# A minibinder at the strand edge of a mycobacterial dehydrogenase

The surface this binder covers consists of an exposed β-strand and the helices and loops on either side. It belongs to a short-chain dehydrogenase from an unclassified Mycobacterium. All structures and outcomes here are model predictions, untested by experiment.

Target sequence: MIVLVLDAGTEEGARLARKLLRDGQQVAISSRFATDLVPLMHGYPSDRVLAVAADPADPAQMARLETRVRDYFGADKSYTVASPMLIGRNVAATQLPMSA

Starting binder, 88 residues: QKIPKENIELEIPYYEDDGFPKNLEIQGTAKQLAKELEAFKPLKFKIRIKIKNKKLSKKTKKEILKLLRKNGIDEEIIKKVEKALKKQ

Modelled complex:
Amino acid sequence: MIVLVLDAGTEEGARLARKLLRDGQQVAISSRFATDLVPLMHGYPSDRVLAVAADPADPAQMARLETRVRDYFGADKSYTVASPMLIGRNVAATQLPMSA
Amino acid sequence: QKIPKENIELEIPYYEDDGFPKNLEIQGTAKQLAKELEAFKPLKFKIRIKIKNKKLSKKTKKEILKLLRKNGIDEEIIKKVEKALKKQ
């Protein structure tokens, strides 16, 4: 599973990204500023992590980010978006399976 | 008049002592990139700068260099950007 972590420069976003990387996932990390991403890439090869700065207030940058994530890890793989503001909303939609 | 400014796409390869090559991807207008590169005070590692765009306009090339110099960006970084622009 591929996860795109937004706001990875925040304490909560960084914590999530580190957990996902430790768990063996392929992770794309993004923040408003690229330097926030540097500590999160330590210890991982390039096929595990993609770091792309994008301004969350700029829809064109966000669209390019999503396209880049698919291209980088494989266009045939799905990915989940996570962020401190959206954690649970995206994951909750996938984590609350409806038996009915 | 709202004319969209050209989007500049950069890669910033660097190496840490963990045995893995690293890469950061940055994008934005010349103004946004100048702000991003202010934060790149290379304290511990050497970086390279590559431009992903096939070809940037002459106006954009001049604008990014002007903004980097105006904002007091490290001269070594400015030279790396200038070198990357000349390769187009």

The binder's second strand pairs with the target's strand through backbone hydrogen bonds. Its first helix lies by target residues R32 to T35, and a loop covers target H42 to P45. Each round makes one or two swaps in the current lead, the best binder so far.

## The paired strand and its neighbours

In round 1, the E25I and E36P variant is predicted to perform worse than the starting design. I25 keeps the backbone bonds to target A51 and A53 but loses the salt bridge to target R68, which binder E9 picks up. P36 gives up packing on target F33 and a hydrogen bond to the A34 backbone. Either swap could be responsible.

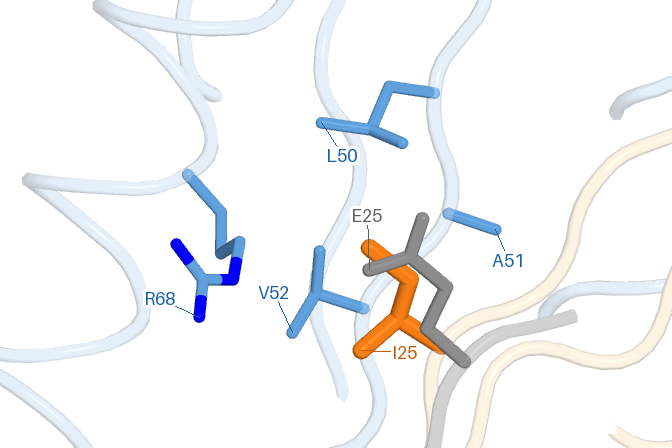
E25I beside target L50, A51, V52 and R68, with the old side chain gray, the new one orange and target residues blue. These views use one predicted model apiece and draw its polar contacts as dashes; a bond that most other predictions lack is treated as absent in the text.

Round 2 evaluates E25D, and the result is a far looser binder in the model. No reliable pose emerges. Aspartate keeps the charge but is one methylene shorter, so reaching target R68 while lying against V52 may require glutamate's length.

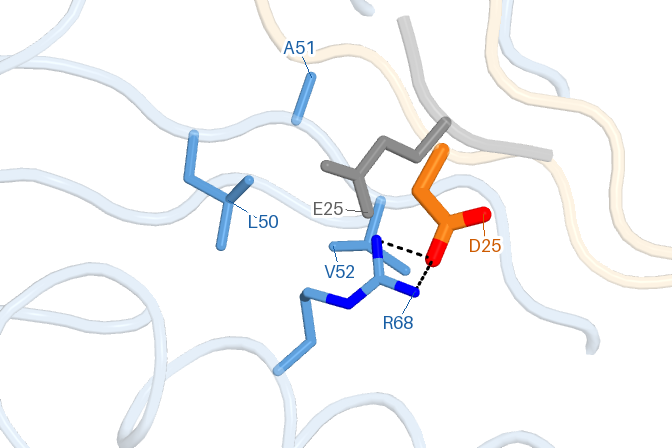
E25D beside target L50, A51, V52 and R68.

In round 3, K22H with E25R seems to diminish predicted affinity sharply. The model cannot place this binder confidently. K22 normally hydrogen-bonds to the target backbone at M41 and Y44, which histidine may not reach, and R25 would put a positive charge beside target R68.

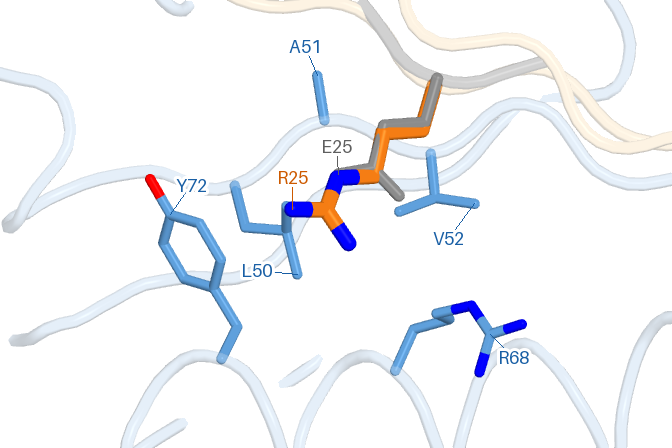
E25R with target V52, R68 and Y72.

For K22E with F40M, in round 4, computed binding is much lower. Again the pose is uncertain. Glutamate cannot donate lysine's hydrogen bonds, and methionine replaces a ring resting on target T35, but the two effects cannot be separated.

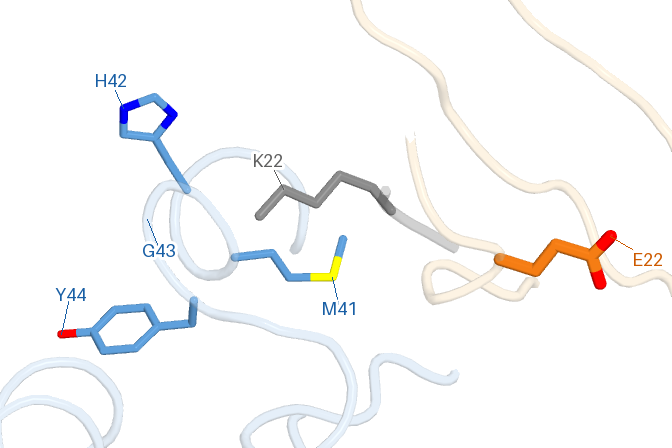
K22E, laid onto the earlier pose, near target M41 to Y44.

In round 5, F20L with L24Y greatly weakens predicted binding. L20 still covers target G43, Y44 and P45, while Y24 extends leucine's contacts with target V38 and M41 to A34, L37, A51 and A53. The contacts do not explain the loss: touching more surface need not mean fitting better.

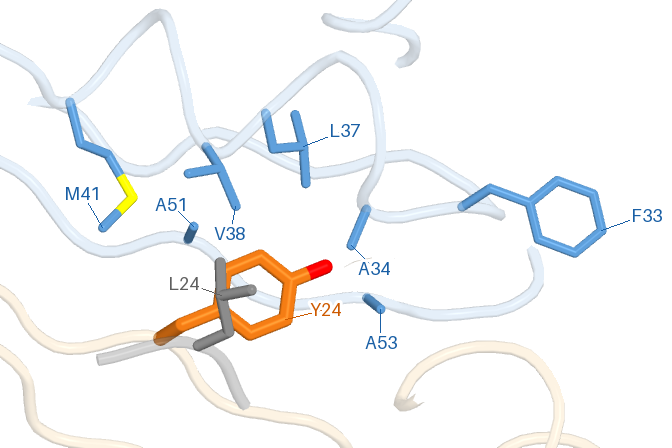
L24Y among target A34, L37, V38, M41, A51 and A53.

In round 6, the I26V variant performs better in the model and becomes the current lead. Isoleucine rests against target A34, whereas the smaller valine only grazes A34 and A53. Binder Q27 also gains a hydrogen bond to the target Q61 backbone, so trimming a methyl group may let the strand settle.

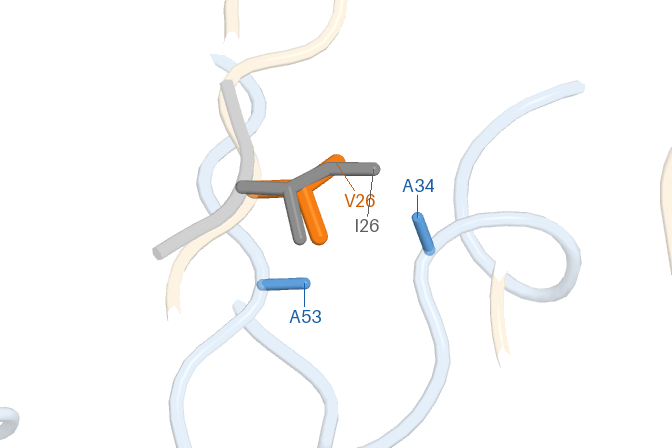
I26V beside target A34 and A53.

Round 7 tries D18S with E25T, giving a binder expected to be far looser than the current lead. S18 loses aspartate's hold on target H42 and G43. T25 preserves the strand pairing but trades the salt bridge to target R68 for a hydrogen bond, so two separate patches change at once.

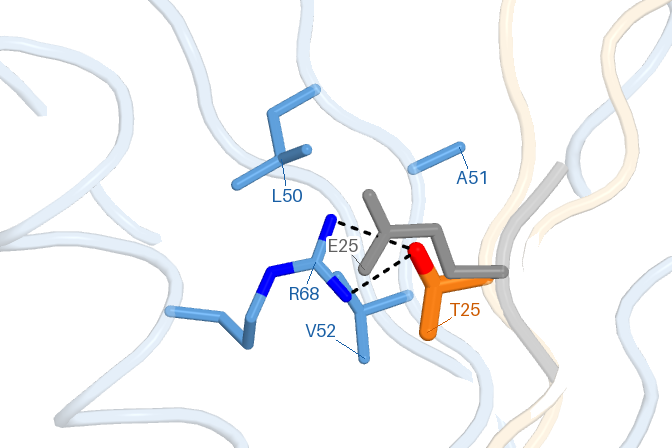
E25T beside target L50, A51, V52 and R68.

## The binder helix and the strand edge

In round 8, K35E with E36N appears to enhance predicted affinity, and both swaps are kept. K35 has no stable target partner, whereas E35 forms a salt bridge with target R32. N36 retains the contacts with target F33 and A34 and adds a hydrogen bond to the R32 backbone. Both changes plausibly suit this positively charged loop, and neither is tested alone.

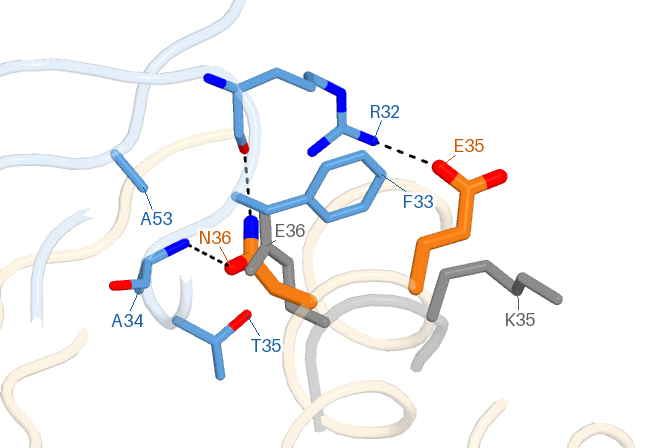
K35E and E36N beside target R32, F33, A34 and T35.

For Q32R with F40N, in round 9, modelled binding is much lower. The new arginine bonds to the target backbone at R32 and A53, abandoning glutamine's bonds to target D55 and Q61. The small, polar N40 loses the ring's packing against target A34 and T35.

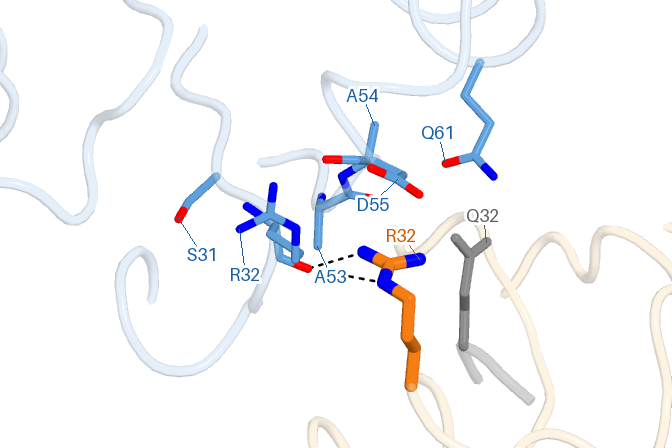
Binder Q32R among target R32, A53, A54, D55 and Q61.

In round 10, E25T alone greatly weakens predicted binding. Strand pairing and packing on target V52 survive, but the salt bridge to target R68 disappears, and binder Q27 lets go of target Q61. Together with the earlier swaps at position 25, this suggests that both negative charge and reach matter.

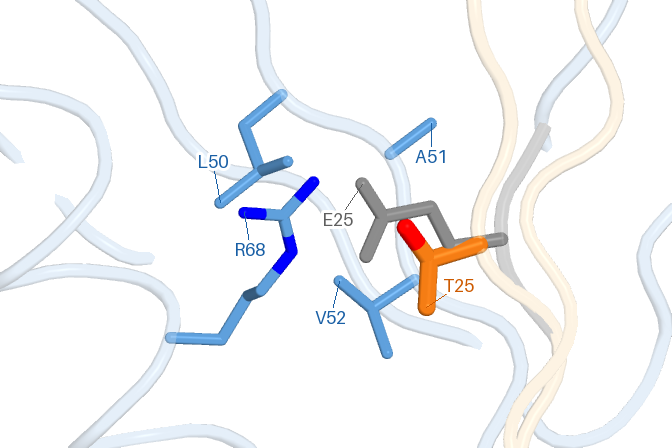
E25T with target L50, A51, V52 and R68.

## Beside the target helices

In round 11, the Q27F variant is predicted to perform worse than the current lead. The ring spreads over target V52, R64, L65 and R68 but cannot make glutamine's hydrogen bond to the Q61 backbone. Meanwhile binder Q32 loses target D55, and binder N36 loses target R32 and F33. These costs may outweigh the new packing.

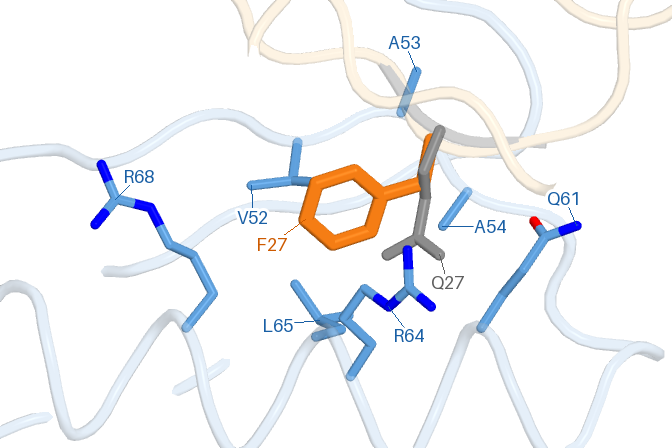
Q27F among target V52, Q61, R64, L65 and R68.

Round 12 evaluates D18E with F45W, and the computed result is a far looser binder. E18 loses target H42 and G43, W45 loses target V38, and binder F20 slips off target G43 and Y44. Both swaps keep the chemistry but add bulk, which these loops may not accommodate.

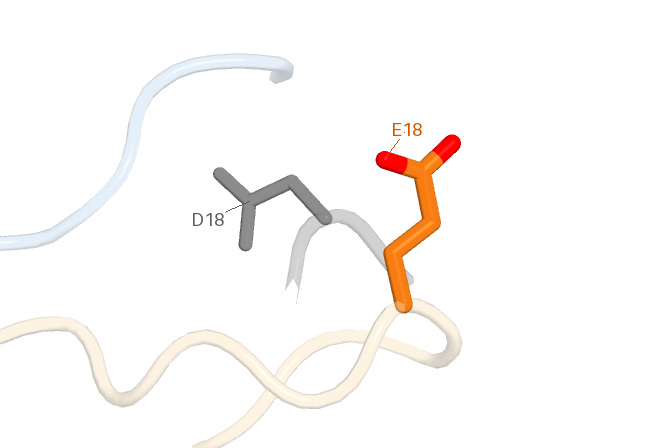
D18E, with the old binder laid onto the new pose and no target residue near enough to draw.

In round 13, Q27F with G28A seems to enhance modelled affinity, and the pair joins the current lead. F27 fills much the same site as in round 11, now also touching target Q61, while the binder helix keeps its hydrogen bonds. Binder E9 again forms a salt bridge with target R64, and binder N7 bonds to target Q61.

G28A is the only difference from round 11, so it tips the balance when F27 is present. Like glycine, A28 only brushes target Q61, so direct contact does not explain this. Alanine may instead steady the strand by restricting its backbone.

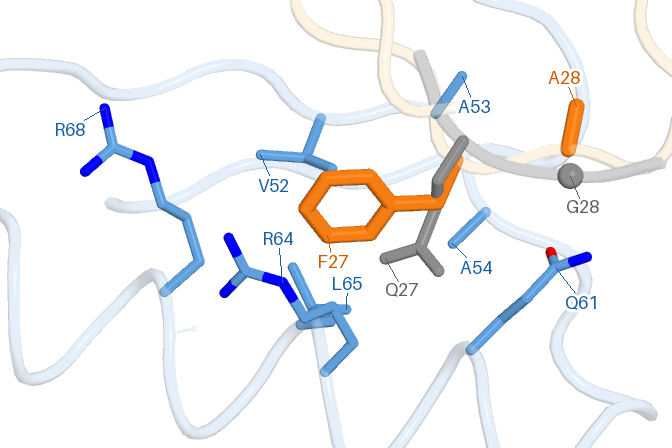
Q27F and G28A with target V52, A54, Q61, R64, L65 and R68.

For A28V with Q32S, in round 14, predicted binding is about steady, and the current lead stays. V28 still only brushes target Q61, while S32 loses the hydrogen bonds to target D55 and Q61. Those bonds may be dispensable, or valine may offset their loss.

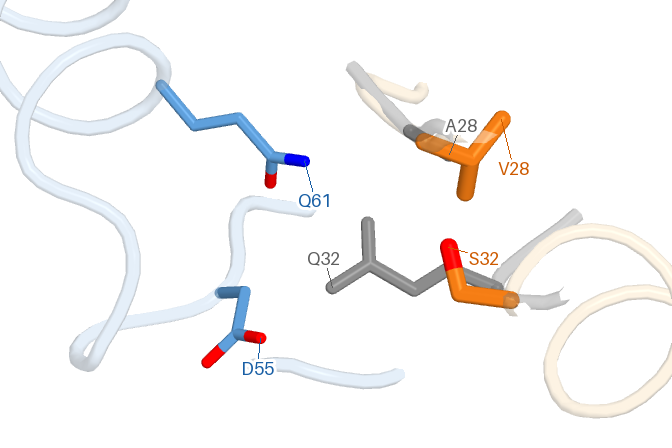
A28V and Q32S near target D55 and Q61.

## Around the flanks of the interface

In round 15, F40Y weakens computed binding. The ring stays on target T35 but leaves A34, and binder Y14 shifts from target V38 to M41. The added hydroxyl may fit poorly against this small, partly nonpolar patch.

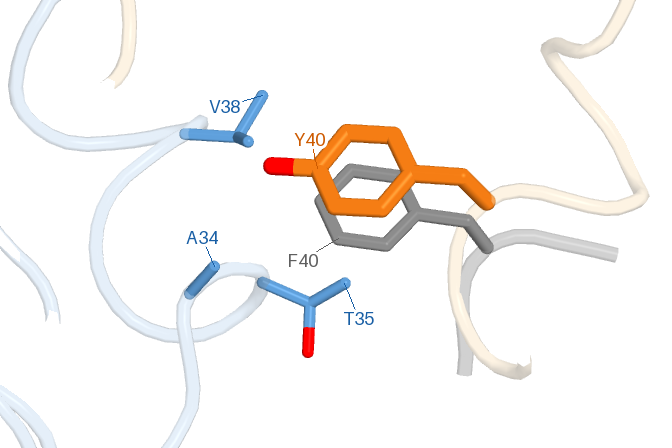
F40Y beside target A34, T35 and V38.

In round 16, the D18M and K52N variant is predicted to perform far worse. No dependable pose is found. Removing lysine should ease repulsion from target R64 and R68, but methionine cannot replace aspartate's hydrogen bond to the target G43 backbone. That makes D18M a plausible, though unisolated, cause.

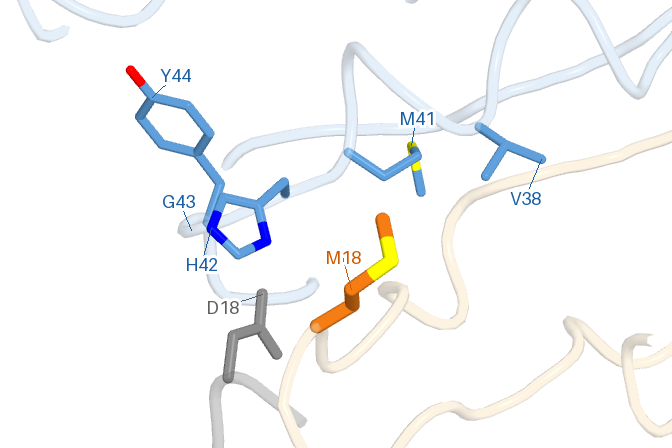
D18M, laid onto the earlier pose, near target M41, H42, G43 and Y44.

Round 17 tests K22G with V26S, and the binder is expected to be far looser. Glycine removes the side chain that grips target M41 and Y44, and serine only skims target A53, where valine now packs. The whole pose shifts, with binder D18 losing target H42 and G43.

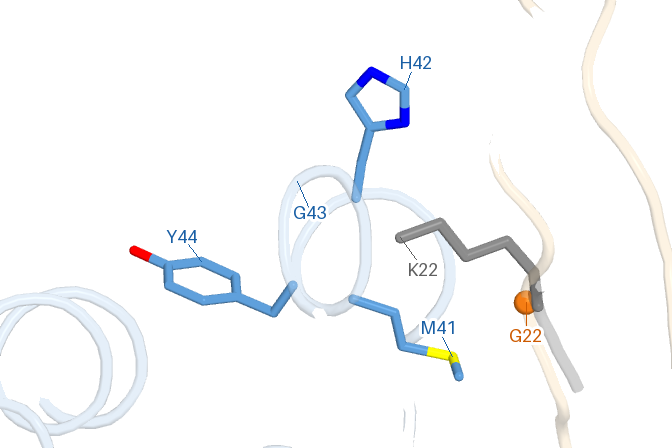
K22G beside target M41, H42, G43 and Y44.

In round 18, N7H with F27W appears to diminish predicted affinity greatly. H7 keeps a hydrogen bond to target Q61 and adds one to D58. W27 covers most of phenylalanine's site, but both it and binder Q32 lose their interactions with target Q61. Tryptophan may be too bulky, though the contacts hardly explain so large a drop.

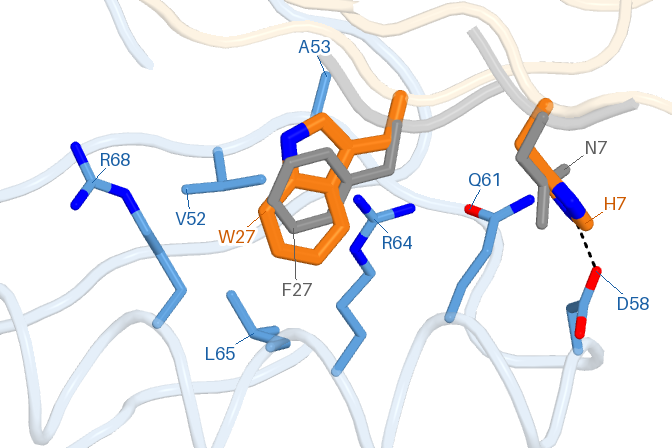
N7H and F27W with target V52, D58, Q61, R64, L65 and R68.

## The interface as a whole

The best design carries I26V, Q27F, G28A, K35E and E36N, and is predicted to bind far better than the start.

Final sequence: QKIPKENIELEIPYYEDDGFPKNLEVFATAKQLAENLEAFKPLKFKIRIKIKNKKLSKKTKKEILKLLRKNGIDEEIIKKVEKALKKQ

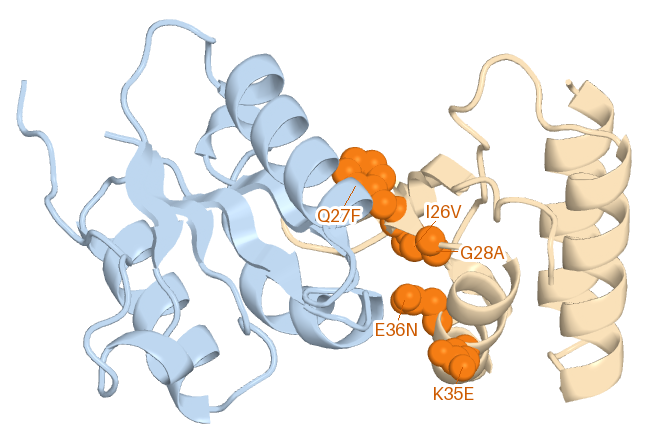
The final complex, with the target pale blue, the binder pale orange and side chains that differ from the start as orange spheres.

The predictions favor a binder strand paired with target A51 and A53, carrying glutamate at 25 to reach target R68 and a compact valine at 26. Phenylalanine at 27 suits the surface between target V52 and the R64 to R68 helix when followed by alanine rather than glycine.

On the binder helix, they favor E35 and N36 together, offering a negative charge and hydrogen bonds to the target's R32 loop, plus phenylalanine at 40 against target A34 and T35. Across target M41 to P45, they favor keeping the binder's short, acidic D18, aromatic F20 and hydrogen-bond donor K22, although that evidence comes entirely from paired swaps.

The changes to avoid, by these predictions, are shortening or neutralizing binder E25, reversing its charge, and adding polarity at 40. Larger aromatics at binder positions 24, 27 and 45 also fare poorly in the combinations tried, even when they touch more of the target.